The binder covers a mostly helical face of a YozE SAM-like domain-containing protein from Bacillaceae, where aromatic and aliphatic side chains lie among polar and charged ones. The binder is a 124-residue nanobody, and numbering runs sequentially along each chain. Structures and binding changes alike come from a computational model that assesses predicted interfaces, not from measurement.

Target sequence: MVTKNGSKLSKTYFKSYMQLVMSSREFSLDEARAYAFAEIFQNDETTNGPASFEQFELAYEEMVAEQDLSN

Starting binder: EVQLLESGGGEVQPGGSLRLSCAASGFLSSLDFLSWYRQAPGKQREWVSTIMKGGFTLKAESVKGRFTISRDNAKNTLYLQMSSLRAEDTAVYYCATARVRERGTYVYLEPGYWGQGTLVTVKP

In silico complex, binder last:
Amino acid sequence: MVTKNGSKLSKTYFKSYMQLVMSSREFSLDEARAYAFAEIFQNDETTNGPASFEQFELAYEEMVAEQDLSN
Amino acid sequence: EVQLLESGGGEVQPGGSLRLSCAASGFLSSLDFLSWYRQAPGKQREWVSTIMKGGFTLKAESVKGRFTISRDNAKNTLYLQMSSLRAEDTAVYYCATARVRERGTYVYLEPGYWGQGTLVTVKP
Repeated sequence: MVTKNGSKLSKTYFKSYMQLVMSSREFSLDEARAYAFAEIFQNDETTNGPASFEQFELAYEEMVAEQDLSN
Repeated sequence: EVQLLESGGGEVQPGGSLRLSCAASGFLSSLDFLSWYRQAPGKQREWVSTIMKGGFTLKAESVKGRFTISRDNAKNTLYLQMSSLRAEDTAVYYCATARVRERGTYVYLEPGYWGQGTLVTVKP
């Protein structure tokens, strides 16, 4: 999967993006996911190929699980 | 170690434009997050915009449509192109870096280096 600069988008990349959105814009995790999906994928799962979207879903699922464990 | 130096600030009329530059002594391409912040007199520092390794950007709602962050890896320089400037944009603007760190599956952002700032004044 390629980025705007040709680099592969990874689960860690997506987690860092959503972390930044939450801290910088004071968004919840779900708001950060929506923002990231709009900005990175243009609201289209296929924009960066299926492997990239799979990594995005895994990133979100892990962050949800991490929030539940912190409670 | 990375040293950061902002430039391009100055006085501008409302509706005007400026391009801020942040020159780095280290390789900007090795850093995960490159950001602009600003601090107006008497206010807390406010995040403005970030560009990530890989080229995706974020910006504060207050500057959406008006400010564009970019970088030139060959010149090792971060930019902030500002347009449609307003009085409320008057501030000292800082560039800053951060790195992504992992502990197991947990991902967190480690703060890096800051510049000294460049003043932007939008005249009434």

At the start, the binder's CDR2 lies across target Tyr13, Tyr17, Leu20 and Val21, while CDR1 meets Ser16 and Leu20. CDR3 reaches target Thr12, Lys15, Gln19 and Glu66, and the framework meets Ser24 and Arg25. Each mutant of the binder is compared with the parent sequence, meaning the best design up to that point.

After Leu109Ile, the binder is predicted to hold the target more tightly than the parent sequence does. This CDR3 residue keeps its contact with target Leu20 and now also rests against Gln19. Branching closer to the backbone may fit the same hydrophobic bulk more snugly against the helix. The change is kept.

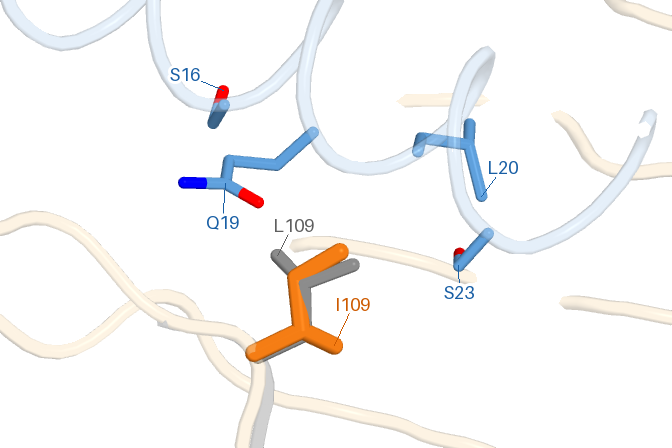
Leu109Ile, with the old side chain gray, the new one orange, and target Ser16, Gln19, Leu20 and Ser23 blue. In every panel, a dashed line is a polar contact in that particular model; the text counts only contacts that most of the models share.

Phe56Glu + Glu102Gly appears to impair predicted binding severely. In the parent sequence, Phe56 of CDR2 sits among target Leu9, Tyr13, Tyr17 and Ile40, and Glu102 of CDR3 leans on target Thr12. The mutant cannot be placed reliably. A charge in that hydrophobic cluster is plausibly costly, but the two changes cannot be separated here.

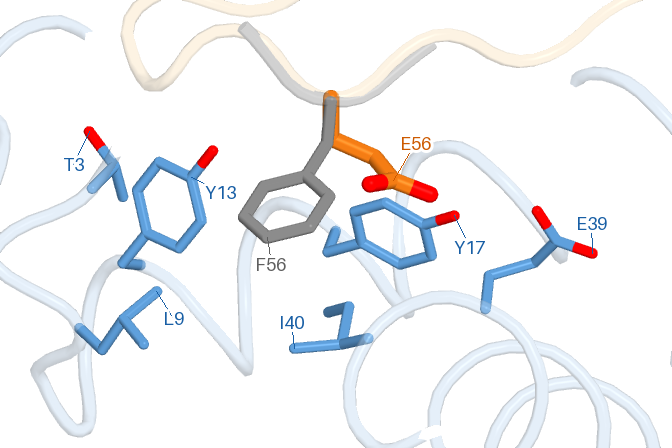
Phe56Glu laid onto the parent pose, with target Thr3, Leu9, Tyr13, Tyr17, Glu39 and Ile40.

Carrying Phe56Tyr, the binder forms a modelled interaction far weaker than that of the parent sequence. Tyrosine adds only a hydroxyl to the ring lodged among target Leu9, Tyr13, Tyr17 and Ile40. The site may lack room or a partner for that group, though there is no dependable structure to confirm it.

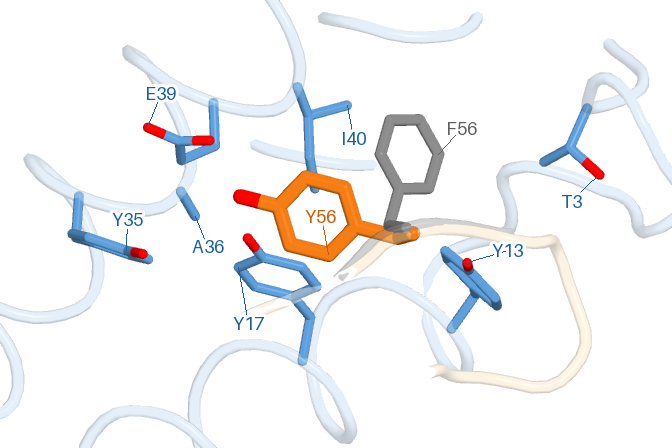
Phe56Tyr laid onto the parent pose, near target Tyr13, Tyr17, Tyr35, Glu39 and Ile40.

After Glu102Tyr, the binder is expected to grip the target much more loosely than the parent sequence does. The glutamate lies against target Thr12, while the tyrosine's position is uncertain. A bulky ring may suit this polar spot poorly, but that modest contact hardly explains so large a loss.

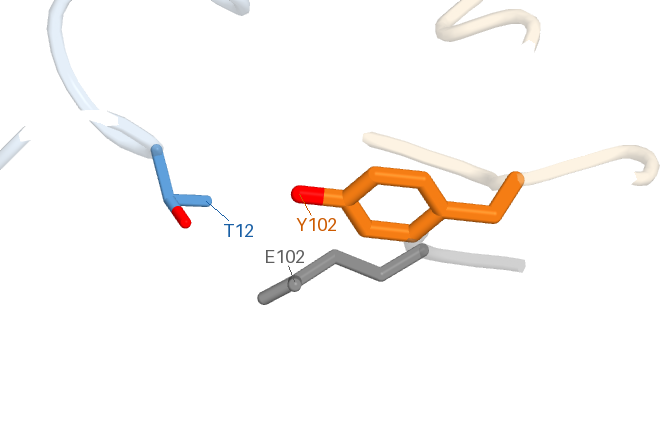
Glu102Tyr beside target Thr12.

Gly54Asp + Lys59Tyr appears to weaken computed binding greatly. Both original CDR2 residues make backbone hydrogen bonds, Gly54 to target Thr3 and Ser7, and Lys59 to target Arg25. The mutant has no trustworthy placement. Either new side chain could disturb the loop shape that supports those bonds.

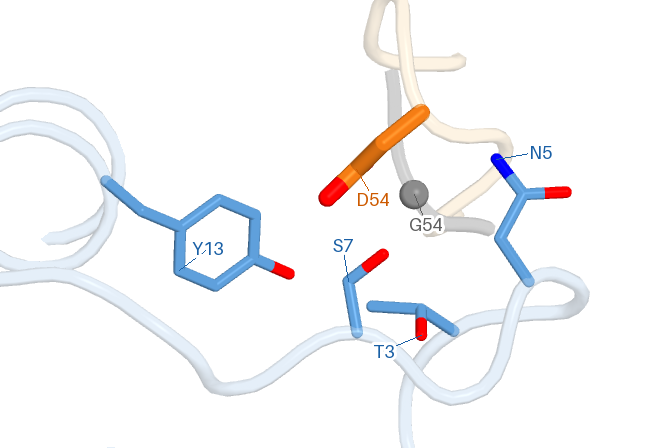
Gly54Asp with target Thr3, Asn5, Ser7 and Tyr13.

With Leu58Ile, the binder's predicted interaction is stronger than that of the parent sequence. This CDR2 side chain still meets target Leu20, Val21 and Tyr35 and adds Arg25, although binder Phe56 loses touch with target Leu9. Isoleucine's shape seems to suit this largely nonpolar patch, and the change joins Leu109Ile in the parent sequence.

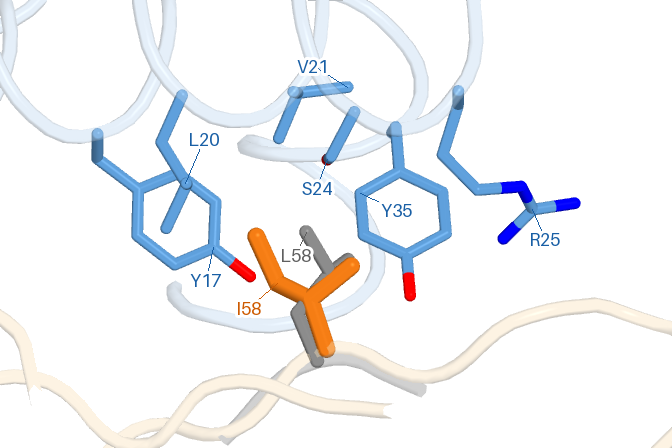
Leu58Ile among target Tyr17, Leu20, Val21, Ser24, Arg25 and Tyr35.

After Phe33Ser, the modelled hold on the target is far looser than the parent sequence's. The CDR1 phenylalanine covers target Ser16 and Leu20, and with serine no clear binding arrangement emerges. In this background, losing the ring may leave a space that nothing else fills.

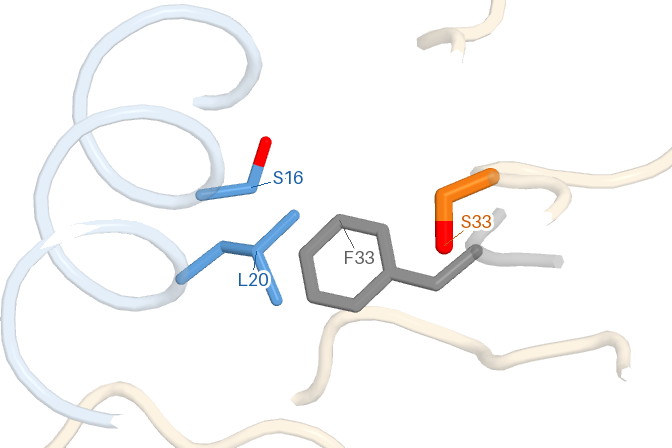
Phe33Ser beside target Ser16 and Leu20.

Phe33Ala + Ile58Val is predicted to impair binding sharply. The changes remove the ring over target Ser16 and Leu20 and shorten the side chain against target Leu20, Val21, Arg25 and Tyr35. Thinner packing around Leu20 is a reasonable guess, but the mutant's contacts are unresolved and neither change can be blamed alone.

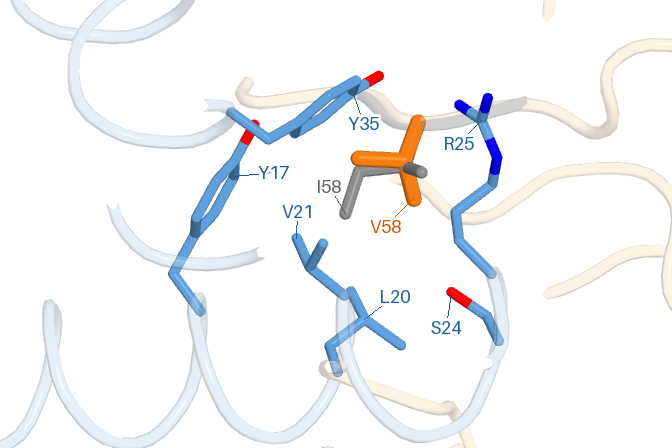
Ile58Val laid onto the parent pose, near target Leu20, Val21, Arg25 and Tyr35.

Carrying Ala98Gln, the binder forms a computed interaction that roughly matches that of the parent sequence. The CDR3 alanine has no consistent target contact, and glutamine only grazes target Leu20. Binder Thr57 gains a backbone hydrogen bond to target Tyr17, while binder Met52 and Ile58 lose contact with target Leu20 and Arg25, respectively. These shifts may cancel, and the parent sequence stays as it is.

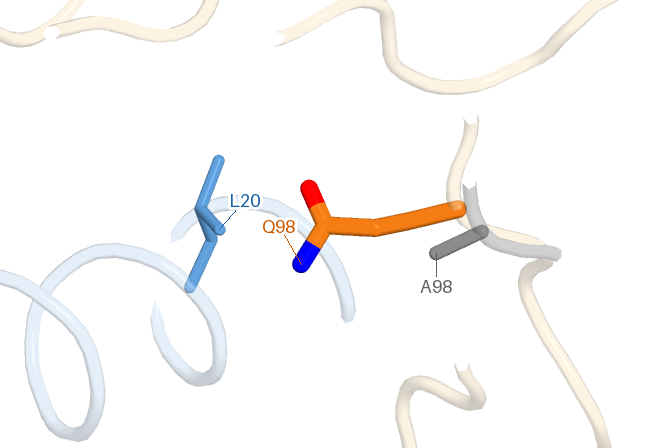
Ala98Gln near target Leu20.

After Thr57Ile, the binder is expected to hold on about as tightly as the parent sequence does. The CDR2 threonine brushes target Tyr17 and Tyr35, and isoleucine brushes only Tyr17. Neither side chain seems to contribute much, and the change is not carried forward.

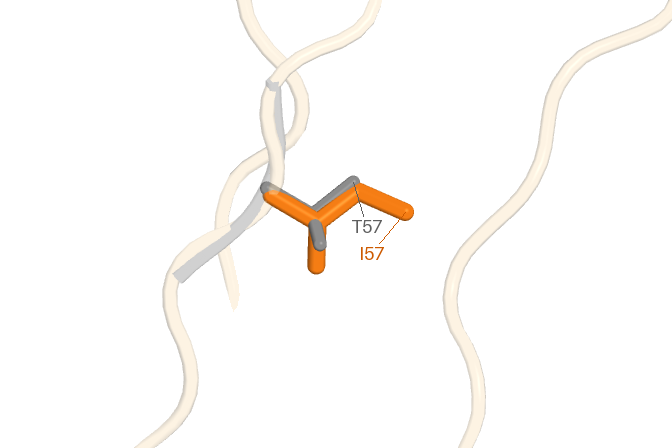
Thr57Ile, with no target residue close enough to be drawn.

Phe56Tyr, now on the parent sequence containing Ile58, again appears to impair modelled binding severely. Here the phenylalanine contacts target Tyr13, Tyr17 and Ile40, while the mutant finds no convincing position. The repeat suggests that the hydroxyl is unwelcome with either leucine or isoleucine at binder position 58.

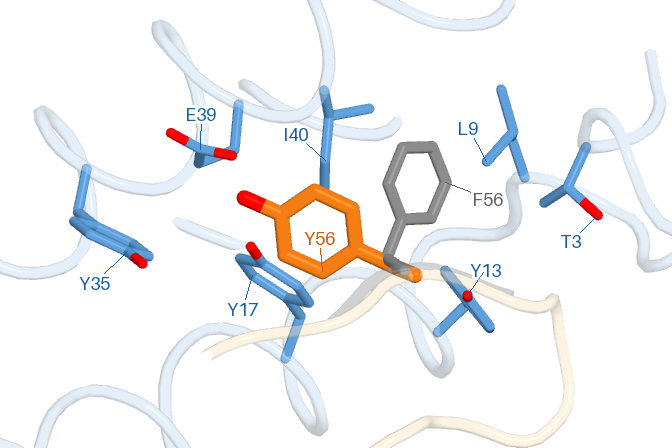
Phe56Tyr laid onto the parent pose, near target Leu9, Tyr13, Tyr17, Tyr35 and Ile40.

With Met52Ser + Thr105Tyr, the predicted interaction is much weaker than that of the parent sequence. Met52 of CDR2 spans target Tyr13, Tyr17 and Leu20. Thr105 of CDR3 makes a backbone hydrogen bond to target Lys15 and another hydrogen bond to Glu66. Serine would give up hydrophobic reach and tyrosine might upset the polar pairing, but the mutant's geometry is uncertain and either change could be responsible.

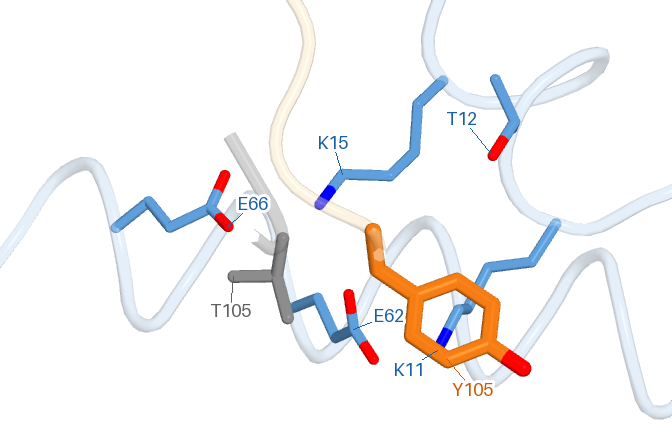
Thr105Tyr laid onto the parent pose, with target Lys11, Thr12, Lys15, Glu62 and Glu66.

After Gly54Asp alone, the binder is predicted to hold on more loosely than the parent sequence does. Glycine's backbone hydrogen bonds, here to target Asn5 and Ser7, give way to an aspartate that touches and hydrogen-bonds to target Tyr13. Binder Lys53 also loses its backbone bond to that tyrosine. The new contact apparently fails to repay the lost ones.

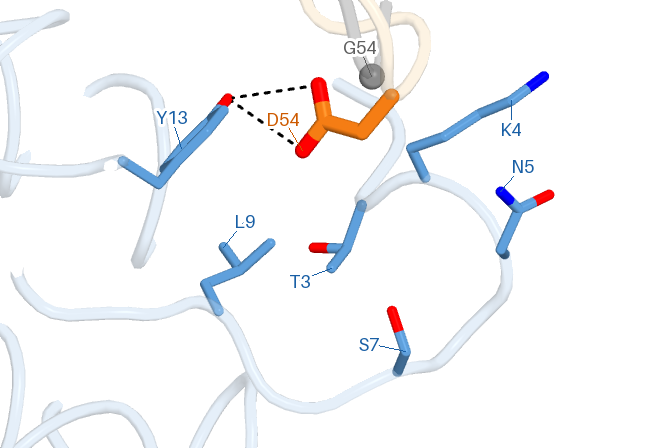
Gly54Asp with target Thr3, Lys4, Asn5, Ser7, Leu9 and Tyr13.

Ile58Phe appears to reduce computed binding drastically. Isoleucine fits against target Leu20, Val21, Arg25 and Tyr35, whereas the phenylalanine mutant cannot be positioned with confidence. Since leucine and isoleucine are both accommodated, the rigid ring is probably too large or the wrong shape.

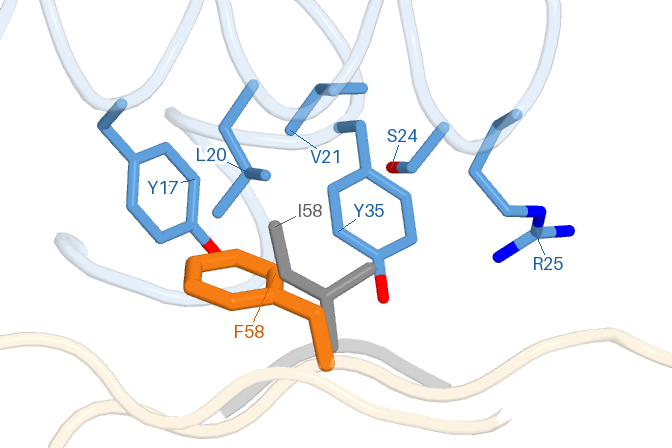
Ile58Phe laid onto the parent pose, near target Tyr17, Leu20, Val21, Arg25 and Tyr35.

Carrying Phe33Ser + Ala98Gln, the binder forms a predicted interaction far stronger than that of the parent sequence. Where the ring covered target Ser16 and Leu20, serine only skims Leu20, and binder position 98 still has no lasting target contact. Elsewhere, binder Phe56 regains target Leu9, and binder Thr57 and Lys59 gain backbone hydrogen bonds to target Tyr17 and Tyr35, respectively. Binder Thr50 loses target Leu20, and binder Ile58 loses target Arg25.

On this same parent sequence, Phe33Ser alone is very harmful and Ala98Gln alone is about neutral, so the benefit belongs to the pair. Glutamine may take up room vacated by the ring and let CDR2 settle better, though the contacts do not establish this. Both changes are kept.

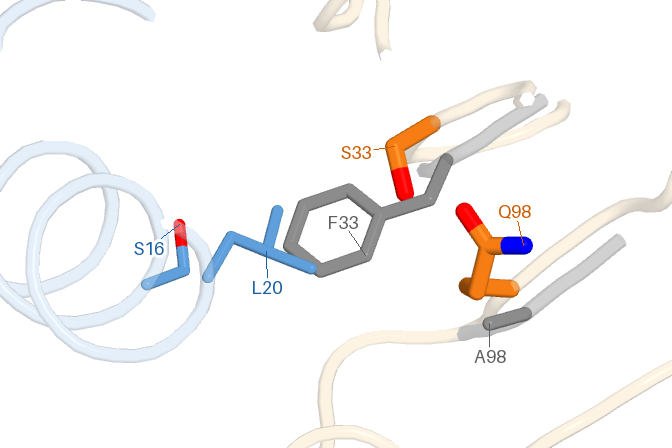
Phe33Ser + Ala98Gln with target Ser16 and Leu20.

After Phe56Ser, the binder is expected to hold the target far more loosely than the new parent sequence does. The phenylalanine nestles among target Met1, Leu9, Tyr13, Tyr17 and Ile40, and the mutant yields no reliable complex. A small polar side chain presumably cannot fill that hydrophobic site, and the change is dropped.

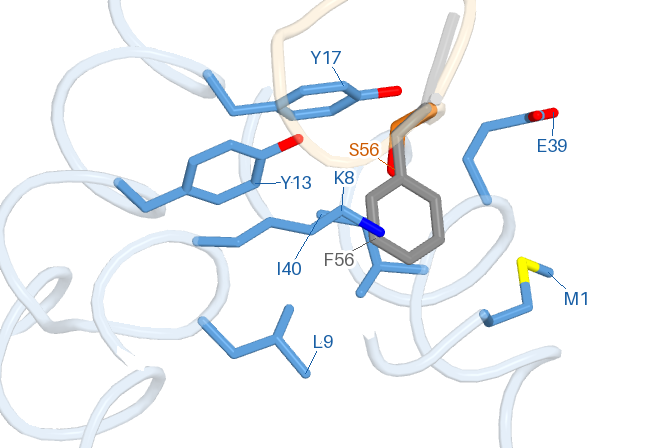
Phe56Ser laid onto the parent pose, near target Met1, Leu9, Tyr13, Tyr17 and Ile40.

The best design of the series carries Phe33Ser + Leu58Ile + Ala98Gln + Leu109Ile. Its interface is modelled with confidence, and its predicted binding is far better than that of the starting binder.

Final binder: EVQLLESGGGEVQPGGSLRLSCAASGFLSSLDSLSWYRQAPGKQREWVSTIMKGGFTIKAESVKGRFTISRDNAKNTLYLQMSSLRAEDTAVYYCATQRVRERGTYVYIEPGYWGQGTLVTVKP

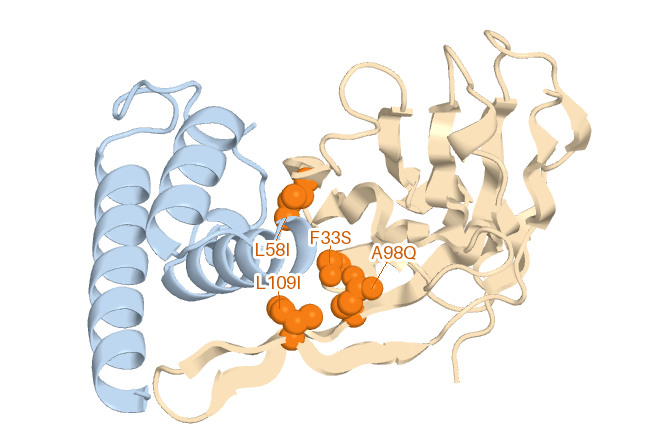
The whole final complex, with the target pale blue, the binder pale orange and the side chains that differ from the start as orange spheres.

The predictions favor closely fitted hydrophobic side chains on this target. Binder position 56 wants phenylalanine among target Tyr13, Tyr17 and Ile40. Isoleucine is preferred to leucine at binder position 58, against target Leu20, Val21 and Tyr35, and at position 109, against target Gln19 and Leu20. Binder Met52 also covers the hydrophobic center, although its contribution is not isolated. Binder Ser33 and Gln98 are favored as a pair, despite having little direct contact with the target.

Around that center, the favored design keeps Gly54 and Glu102, along with CDR2 backbone hydrogen bonds to target Tyr13, Tyr17, Arg25 and Tyr35. It also retains Thr105 against target Lys15 and Glu66, and the untested framework contacts of Trp47 and Glu61 with target Arg25. Binder position 57 accepts threonine or isoleucine. The predictions argue against tyrosine or serine at binder position 56, phenylalanine at 58, aspartate at 54, tyrosine at 102, and removing the ring at 33 while position 98 remains alanine.